The target was an NAD-dependent epimerase/dehydratase domain-containing protein from Acetobacteraceae.

Target sequence: MPDDRYRIRASVMRLPQVHDRAKQGLITPLIETFRQNGTCAYVGDGSNLWPAAHVLDVARLYRLAIEKGATGAAWHAVAEEGVAMRDIVETLGRRLDLPVRPITPDEAAAFFGRLAMFAGFDMRASSALTRQALGWEAVGPGLITDLEQLEVGD

Starting nanobody, numbered sequentially along the chain: QVQLVESGGGSVQAGGSLRLSCAASGRTDDILLAAWFRQAPGKERENVAVIEIIDGYPYYAESVKGRFTISRDNAKNTVYLQMNSLKPEDTAVYYCAAIALFEDIFGLFVIDFYWGQGTQVTVSS

Folding the sequences together gives this model.
Amino acid sequence: MPDDRYRIRASVMRLPQVHDRAKQGLITPLIETFRQNGTCAYVGDGSNLWPAAHVLDVARLYRLAIEKGATGAAWHAVAEEGVAMRDIVETLGRRLDLPVRPITPDEAAAFFGRLAMFAGFDMRASSALTRQALGWEAVGPGLITDLEQLEVGD
Amino acid sequence: QVQLVESGGGSVQAGGSLRLSCAASGRTDDILLAAWFRQAPGKERENVAVIEIIDGYPYYAESVKGRFTISRDNAKNTVYLQMNSLKPEDTAVYYCAAIALFEDIFGLFVIDFYWGQGTQVTVSS
């Protein structure tokens, strides 16, 4: 087997919602769920937070990690430490022309199916150590800005 | 899910030039970065150049700036390293690498790092 000090292990919640105007990670199946139900929903008051980063900011983080010989470390590629789920869902409601409503935690499994393990969860994350160690700065648009420009089919 | 194959290595006299190629196959649309690394005998593998696939920006190690150029041919899914003004200290095995961003079956993002098998470059005095 090759000796490879540069293997990256990034399979856990260290990666946020990576986005551009066409790809939005968990946002994509979320949109499908909302279209199938004919309504958008958030759990409780929707104050739970999802972290986010633009795809170009993620690319720049890993370029810096390559340059510093630090690709074996776990890095938190987080530009926005938490975007409120209610803000996400209300933006999608406007973009998809669908109503928005709160649902209870008891209703989440029926509404979201397998996305229920994420929809009501606070997934807040920090990139402070990444910024300090790599000199990384996120400069791309925020998640809400990209969702307002979302390229949905006509 | 991504496979990388290097070619173009060989022997050359100091001051000469070589062009390395790295052909990518598989899920190449998910590649964010491509890079060249090198490893001389008894030394650690070191980065030589990086290209950001989305916006095309190249980055170079200080030791190769002005002599080496990384580039991409979109039609061939191939990344190149043009090596000019070669020196004996450039002698190494050169590796192509790619960093790809995938969604897993749950919709979560993961970063994967892929390596080629390497190609020998030998620069003689």
């Amino acid at each position: 087997m090759p000796d490879d000090r540069y293997r990256i292990r990034a399979s856990v919640m260290r990666l946020p919602q990576v986005h551009d105007r066409a790809k939005q990670g968990l946002i994509t199946p979320l949109i499908e769920t909302f279209r199938q139900n004919g309504t958008c929903a958030y759990v409780g008051d929707g104050s739970n937070l999802w972290p986010a980063a633009h795809v170009l900011d993620v690319a720049r983080l890993y370029r810096l990690a390559i340059e510093k010989g630090a690709t074996g470390a776990a890095w938190h590629a987080v530009a926005e430490e938490g975007v409120a789920m209610r803000d996400i869902v209300e933006t999608l409601g406007r973009r998809l022309d669908l109503p928005v409503r709160p649902i209870t935690p008891d209703e989440a499994a029926a509404f979201f199916g397998r996305l229920a393990m994420f929809a009501g969860f606070d997934m807040r994350a920090s990139s402070a150590l990444t910024r300090q160690a790599l000199g990384w700065e996120a400069v791309g648009p925020g998640l809400i800005t990209d969702l307002e420009q979302l390229e949905v089919g006509d | 899910q991504v496979q990388l194959v290097e070619s173009g290595g060989g022997s050359v006299q100091a001051g000469g030039s070589l062009r390395l190629s790295c052909a990518a196959s598989g899920r190449t649309d998910d590649i964010l970065l491509a890079a060249w690394f090198r490893q001389a005998p008894g030394k650690e593998r070191e980065n030589v150049a990086v290209i950001e696939i989305i916006d095309g920006y190249p980055y170079y190690a200080e030791s190769v700036k002005g002599r080496f150029t990384i580039s991409r041919d979109n039609a061939k899914n191939t990344v190149y390293l043009q090596m000019n003004s070669l020196k004996p200290e450039d002698t190494a095995v050169y590796y192509c690498a790619a960093i790809a961003l995938f969604e897993d079956i749950f919709g979560l993002f993961v970063i994967d790092f892929y390596w080629g098998q390497g190609t020998q470059v030998t620069v003689s005095s």

All structures and binding outcomes described here were computed, and none was measured in an assay.

The first mutant, L101F/L108I, changed two CDR3 leucines: L101 lay against target V18, and L108 against target L26 and F118. On this prediction, the swaps would make binding far weaker. No reliable pose emerged, so a poor fit of the larger ring at 101 could not be separated from an effect of the new branching at 108.

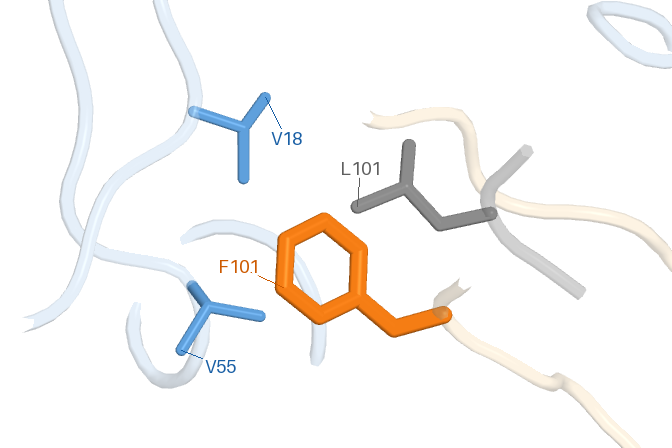
L101F beside target V18 and V55, with the old side chain gray, the new one orange and target residues blue. Only one of the repeated predictions is pictured each time, with dashes for its possible hydrogen bonds; a bond that most other predictions lack is treated as absent in the text.

D55W/Y59S/E103Q/L108Y spanned CDR2 and CDR3. Y59 packed against and hydrogen-bonded to target R63, L108 met target L26 and F118, and D55 and E103 grazed target L56 and G25, respectively. Predicted target binding was greatly diminished. The complex was too uncertain to interpret, although serine could hardly have replaced the tyrosine's reach.

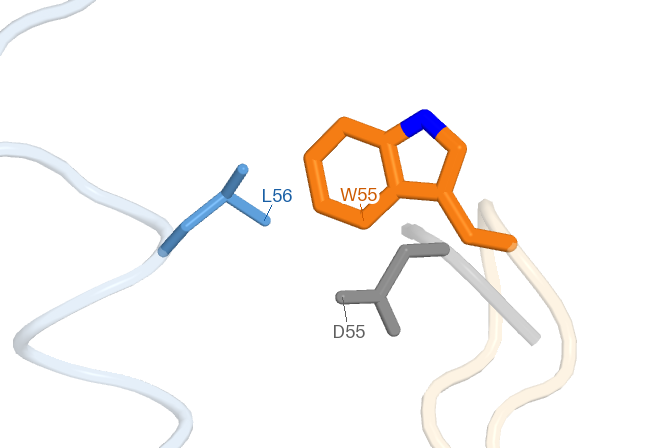
D55W near target L56, with the mutant laid onto the parent's pose.

In CDR3, I105E/F109Q replaced an isoleucine that brushed target R114 and a phenylalanine resting on target L15, V18, Q24 and G25. Binding was evaluated for the pair, which helped in the prediction, and this mutant became the parent. Q109 still met target V18 and G25 and added a hydrogen bond to the V18 backbone, while E105 only skimmed target P29. Binder E103 gained contacts with target K23, G25 and T28, though L108 loosened from target L26. The new polar contacts plausibly outweighed the lost packing, but neither swap was isolated.

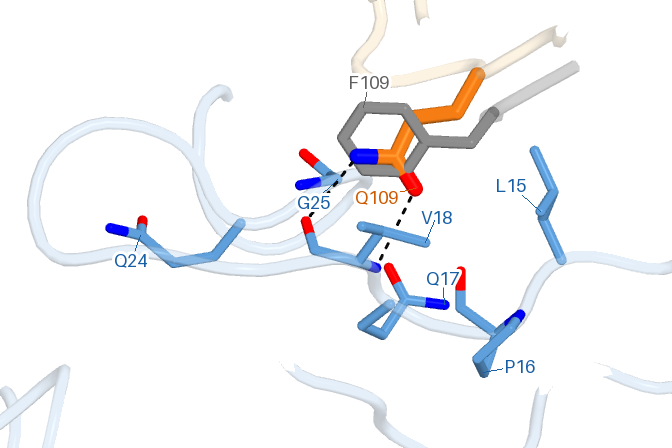
F109Q among target L15, P16, Q17, V18, Q24 and G25.

I54Y/Y59D/L101I/F113Y altered the CDR2 contacts of I54 with target V55 and L56 and of Y59 with target R63 and E67. In CDR3, L101 touched target V18, and F113 had no lasting partner. The combination likely disfavored complex formation strongly, and gave no dependable pose. Crowding at 54 or repulsion between D59 and target E67 may have contributed.

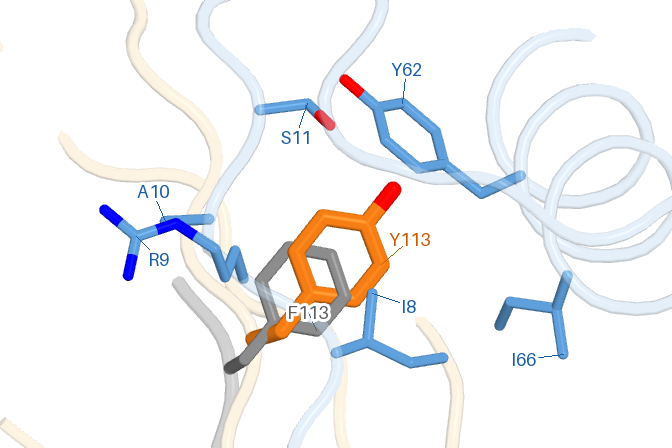
F113Y with target I8, R9, A10, S11, Y62 and I66.

L32S/L33F/L108V/F113V reached into CDR1, where L32 covered target V55 and A59, and L33 covered target A59, Y62 and R63. L108 was by then only brushing target L26, and F113 remained unengaged. Predicted binding worsened sharply. No credible pose was found, but the CDR1 swaps were the likelier cause, since they disturbed close packing on a target helix.

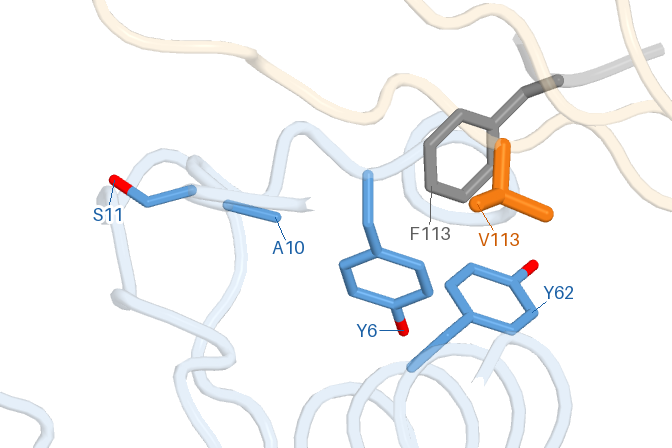
F113V with target Y6, A10, S11 and Y62.

L108V/V110H/F113R involved loosely engaged CDR3 residues: L108 grazed target L26, V110 grazed target L15, and F113 made no steady contact. For this variant, the modelled interface bound better, and it became the parent. V108 had no stable partner, while H110 and R113 lightly touched target L15 and Y62, respectively. Binder L32 lost target V55, and L33 lost target A59. These contacts did not explain the gain.

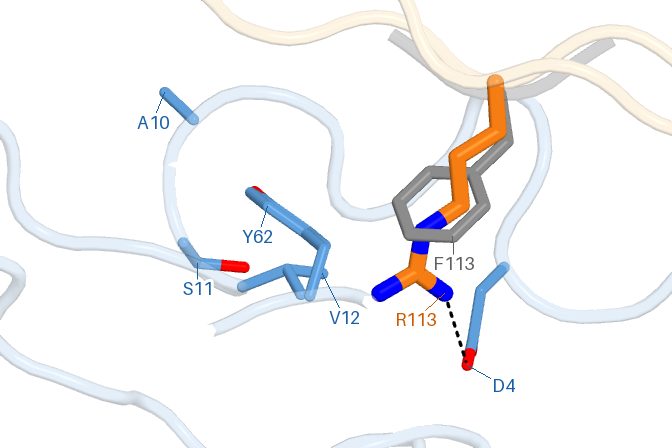
F113R with target D4, A10, S11, V12 and Y62.

V50H/D112N/Y114V replaced CDR2 V50, which sat against target R63 and I66, and two CDR3 residues without steady target contacts. On this prediction, binding would be much weaker. The pose was unresolved. A larger, polar histidine may have fitted poorly at 50, though the other swaps could have disturbed the loop.

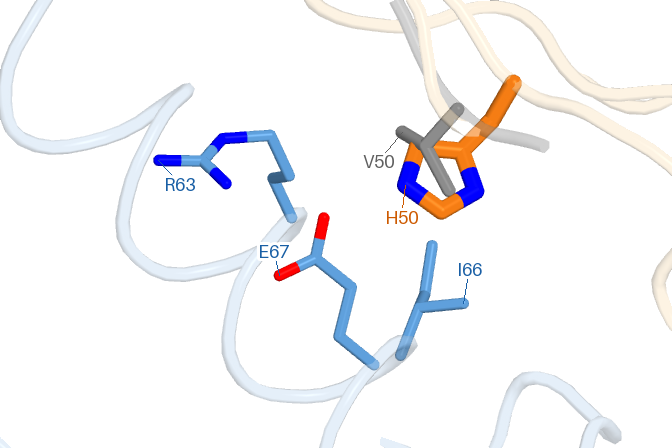
V50H beside target R63, I66 and E67.

In L33Y/Y59F/L101I/R113K, the original L33 had packed against target Y62 and R63, Y59 against target R63 and E67, and L101 against target V18, with R113 skimming target Y62. Computed target binding was severely diminished, and no trustworthy pose remained. A ring at 33 and isoleucine at 101 had each appeared in an earlier large loss, making both suspects without proof against either.

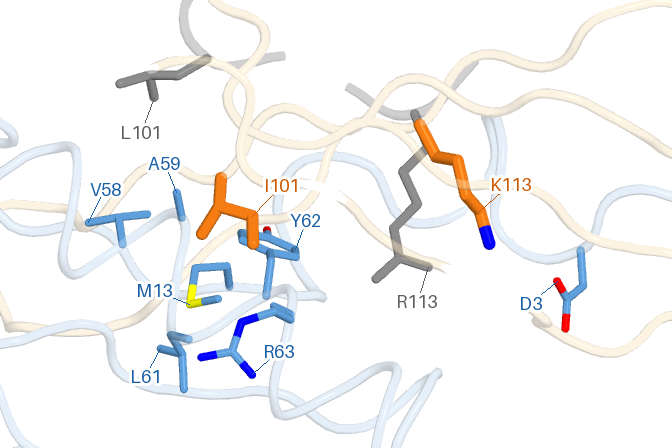
R113K and L101I, laid onto the parent's pose, with target residues including M13, V58, A59, Y62 and R63.

I99W/Q109M/I111N changed three CDR3 residues. I99 met target Y62, I111 met target L15 and Y62, and Q109 lay on target V18 and G25, bonded to the V18 backbone. When evaluated, the swaps hurt predicted binding, and the parent was retained. In a shifted pose, W99 added target I66 and M109 added target L15, but N111 kept only target Y62. The bond from 109 vanished, as did that from binder E103 to target T28. Extra nonpolar packing apparently could not compensate.

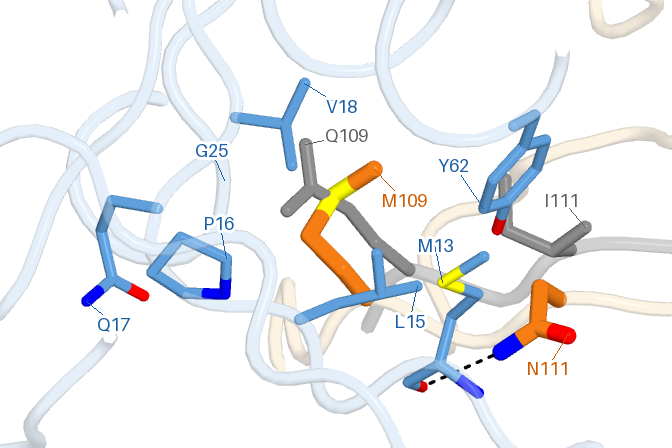
Q109M and I111N with target M13, L15, P16, Q17, V18, G25 and Y62.

Also within CDR3, I99V/F102D/F106L/H110Y replaced I99 on target Y62, the unengaged F102, F106 on target R114, and H110 at the edge of target L15. The set likely favored complex formation and was carried forward as the parent. V99 kept its contact and D102 made none, while L106 packed against target R114 and L115, and Y110 against target R9. Binder E105 formed a salt bridge with target R114 and V108 reached target F118, although E103 left target K23 and G25. The loop may have seated better against this helix, with the credit shared among the swaps.

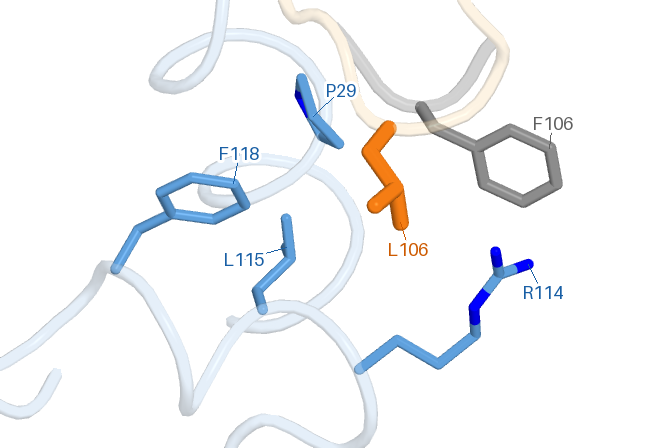
F106L with target P29, R114, L115 and F118.

D30S/L106T/Y110N exchanged CDR1 D30, salt-bridged to target K23, along with L106 on target R114 and L115 and Y110 on target R9. Predicted binding worsened. S30 had no steady partner, T106 only grazed target L26, P29 and L115, and N110 merely brushed target L15. The E105 bridge to target R114 and the backbone bond from binder G107 to target L26 also disappeared. The smaller polar residues probably gave up too much packing and charge pairing.

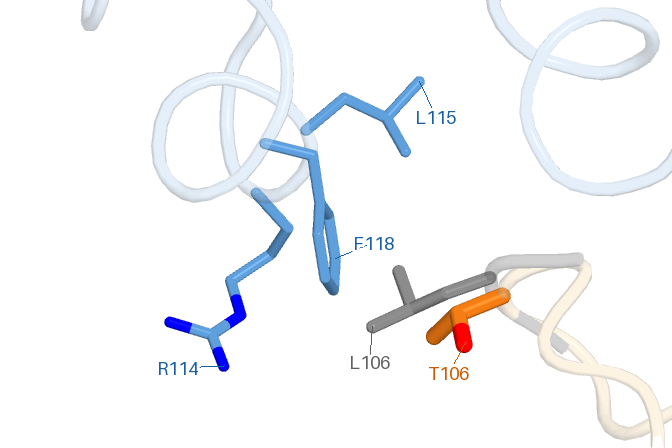
L106T beside target R114, L115 and F118.

L32I/L101V made aliphatic swaps where L32 touched target A59 and L101 touched target V18. For this variant, the modelled interface bound about as well, and the parent stood. Despite a shift in pose, I32 met target V58 and A59, and V101 stayed on target V18, suggesting that compact nonpolar residues could serve at both sites. Why valine was tolerated at 101 when the isoleucine mutants fared badly remained unclear.

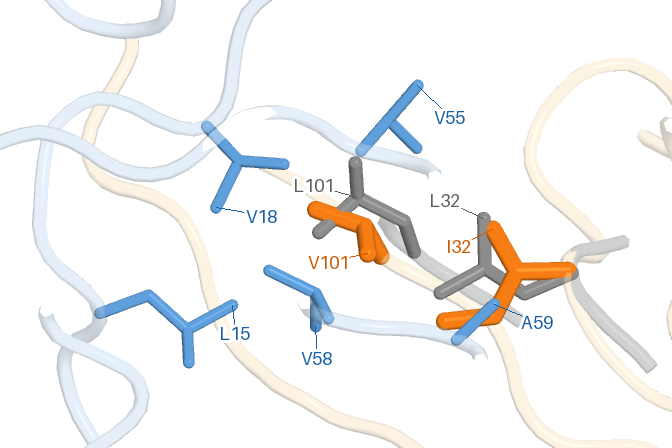
L32I and L101V with target L15, V18, V55, V58 and A59.

Y57K/V108I replaced CDR2 Y57, which leaned on target R63, and V108, which met target R14 and F118. On this prediction, binding would be little different, so neither swap was kept. K57 was unengaged and I108 retained only target F118. Binder Y59 gained a hydrogen bond to target R63, and I111 a backbone bond to target A10, perhaps offsetting packing lost by binder V50 and E52.

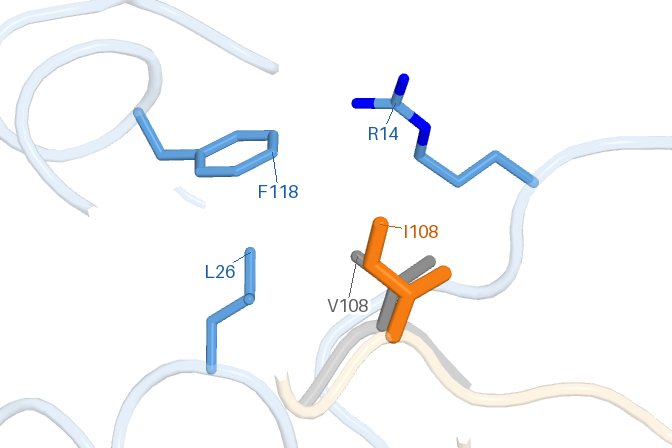
V108I beside target R14, L26 and F118.

V108E/Q109L/Y110W changed consecutive CDR3 residues: V108 on target R14 and F118, Q109 on target L15, V18 and G25 with its backbone bond to V18, and Y110 on target R9. Predicted target binding was greatly diminished. The pose moved, leaving E108 grazing target R7, L109 on target V12 and G25 with a backbone bond to target I8, and W110 on target R5, Y6 and R7. The E105 bridge to target R114 broke. Placing a charge beside target F118 and removing the amide at 109 may have unseated the loop.

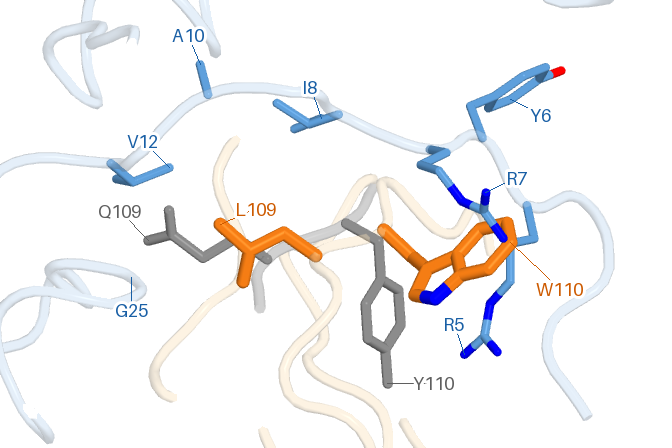
Q109L and Y110W with target R5, Y6, R7, I8, A10, V12 and G25.

Y57K/V108I/D112T/R113I again altered Y57 on target R63 and V108 on target R14 and F118, plus D112 and R113, which both skimmed target R5, the latter also target T71. On evaluation, the swaps neither helped nor hurt predicted binding appreciably. K57 and T112 lacked steady partners, I108 kept target F118, and I113 packed against target T71. The charges at 112 and 113 thus seemed dispensable.

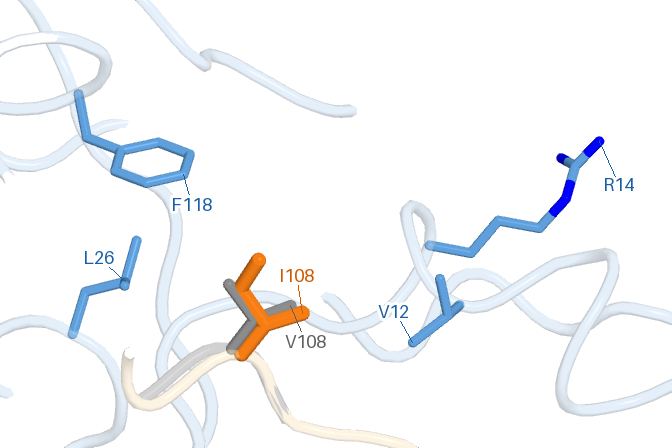
V108I with target V12, R14, L26 and F118.

Y57L/L101T replaced the residues lying on target R63 and V18, respectively. The pair likely disfavored complex formation by a wide margin. Neither new residue held a contact. Binder L106 moved from target L115 to M117 and F118, and the E105 salt bridge and G107 backbone bond were lost. Since losing Y57 had been tolerated before, the likelier cause was threonine's hydroxyl beside nonpolar target V18.

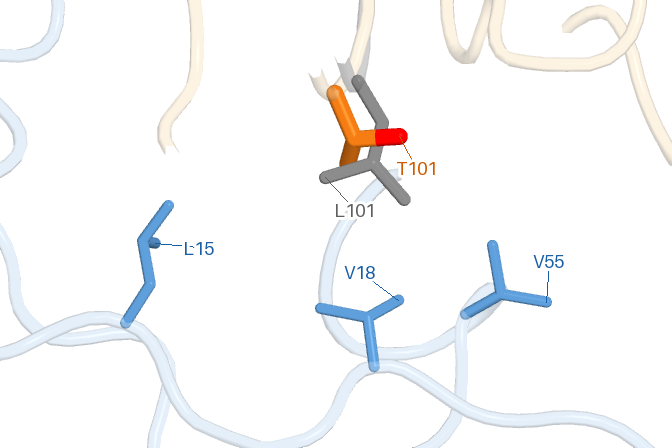
L101T with target L15, V18 and V55.

Y57K/L106F changed Y57 on target R63 and L106 on target R114 and L115. Predicted binding held roughly level, and the parent stayed. K57 was again unengaged, while F106 packed against target R114, M117 and F118. Position 106 appeared to accept either large hydrophobic residue.

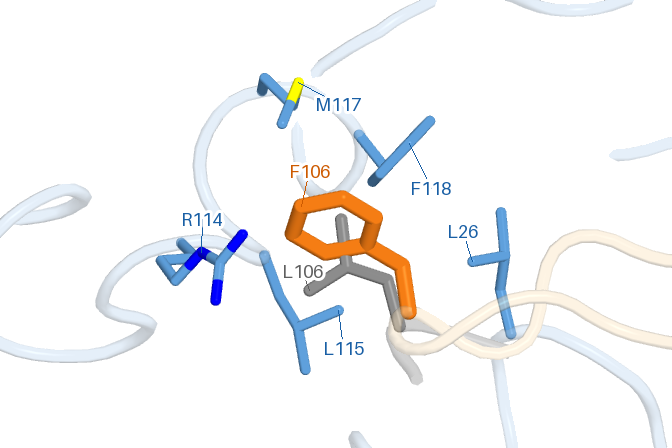
F106, from the L106F swap, with target L26, R114, L115, M117 and F118.

L32Y/L33I/Y59N altered L32 on target A59, L33 on target Y62 and R63, and Y59 on target R63 and E67. For this variant, the modelled interface bound worse. Y32 moved to target V55, which binder I54 no longer touched, and I33 met target A59 and R63 but not Y62. N59 hydrogen-bonded to target E67 but left R63. The new bond probably did not repay the disrupted packing along the helix.

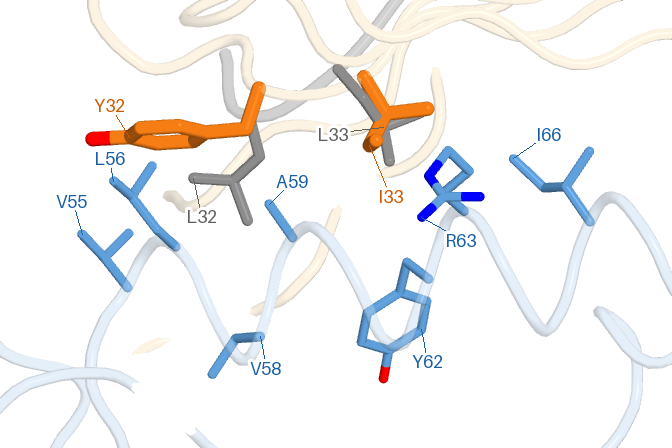
L33I and L32Y with target V55, L56, V58, A59, Y62, R63 and I66.

The best design overall carried I99V/F102D/I105E/F106L/L108V/F109Q/V110Y/F113R, all in CDR3. It had a confidently modelled interface and far better predicted binding than the starting nanobody.

Final sequence: QVQLVESGGGSVQAGGSLRLSCAASGRTDDILLAAWFRQAPGKERENVAVIEIIDGYPYYAESVKGRFTISRDNAKNTVYLQMNSLKPEDTAVYYCAAVALDEDELGVQYIDRYWGQGTQVTVSS

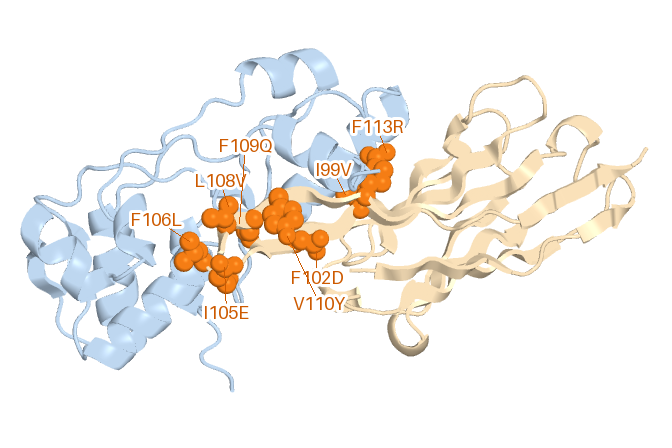
The final complex, with the target pale blue, the binder pale orange and side chains differing from the start as orange spheres.

The predictions favored keeping CDR1 and CDR2 fitted to the target helix from V55 to E67, with aliphatic residues at binder 32, 33, 50 and 54 and tyrosine at 59. Acidic D30 and E52 paired with target K23 and R63. In CDR3, they favored leucine or valine at 101 against target V18, glutamine at 109 for the V18 backbone, and aliphatic residues at 99 and 111 against target Y62. Glutamate at 105 and leucine or phenylalanine at 106 suited target R114 and its neighbors, with G107 bonding to the target L26 backbone. Valine or isoleucine at 108 suited target F118, and tyrosine at 110 met target R9.

Binder positions 57, 112 and 113 appeared more permissive. The predictions argued against rings at 32, 33, 50, 54 or 101, polar or charged residues at 101, 106, 108 or 111, and loss of Y59 or Q109, although each caution rested on mutants with several swaps.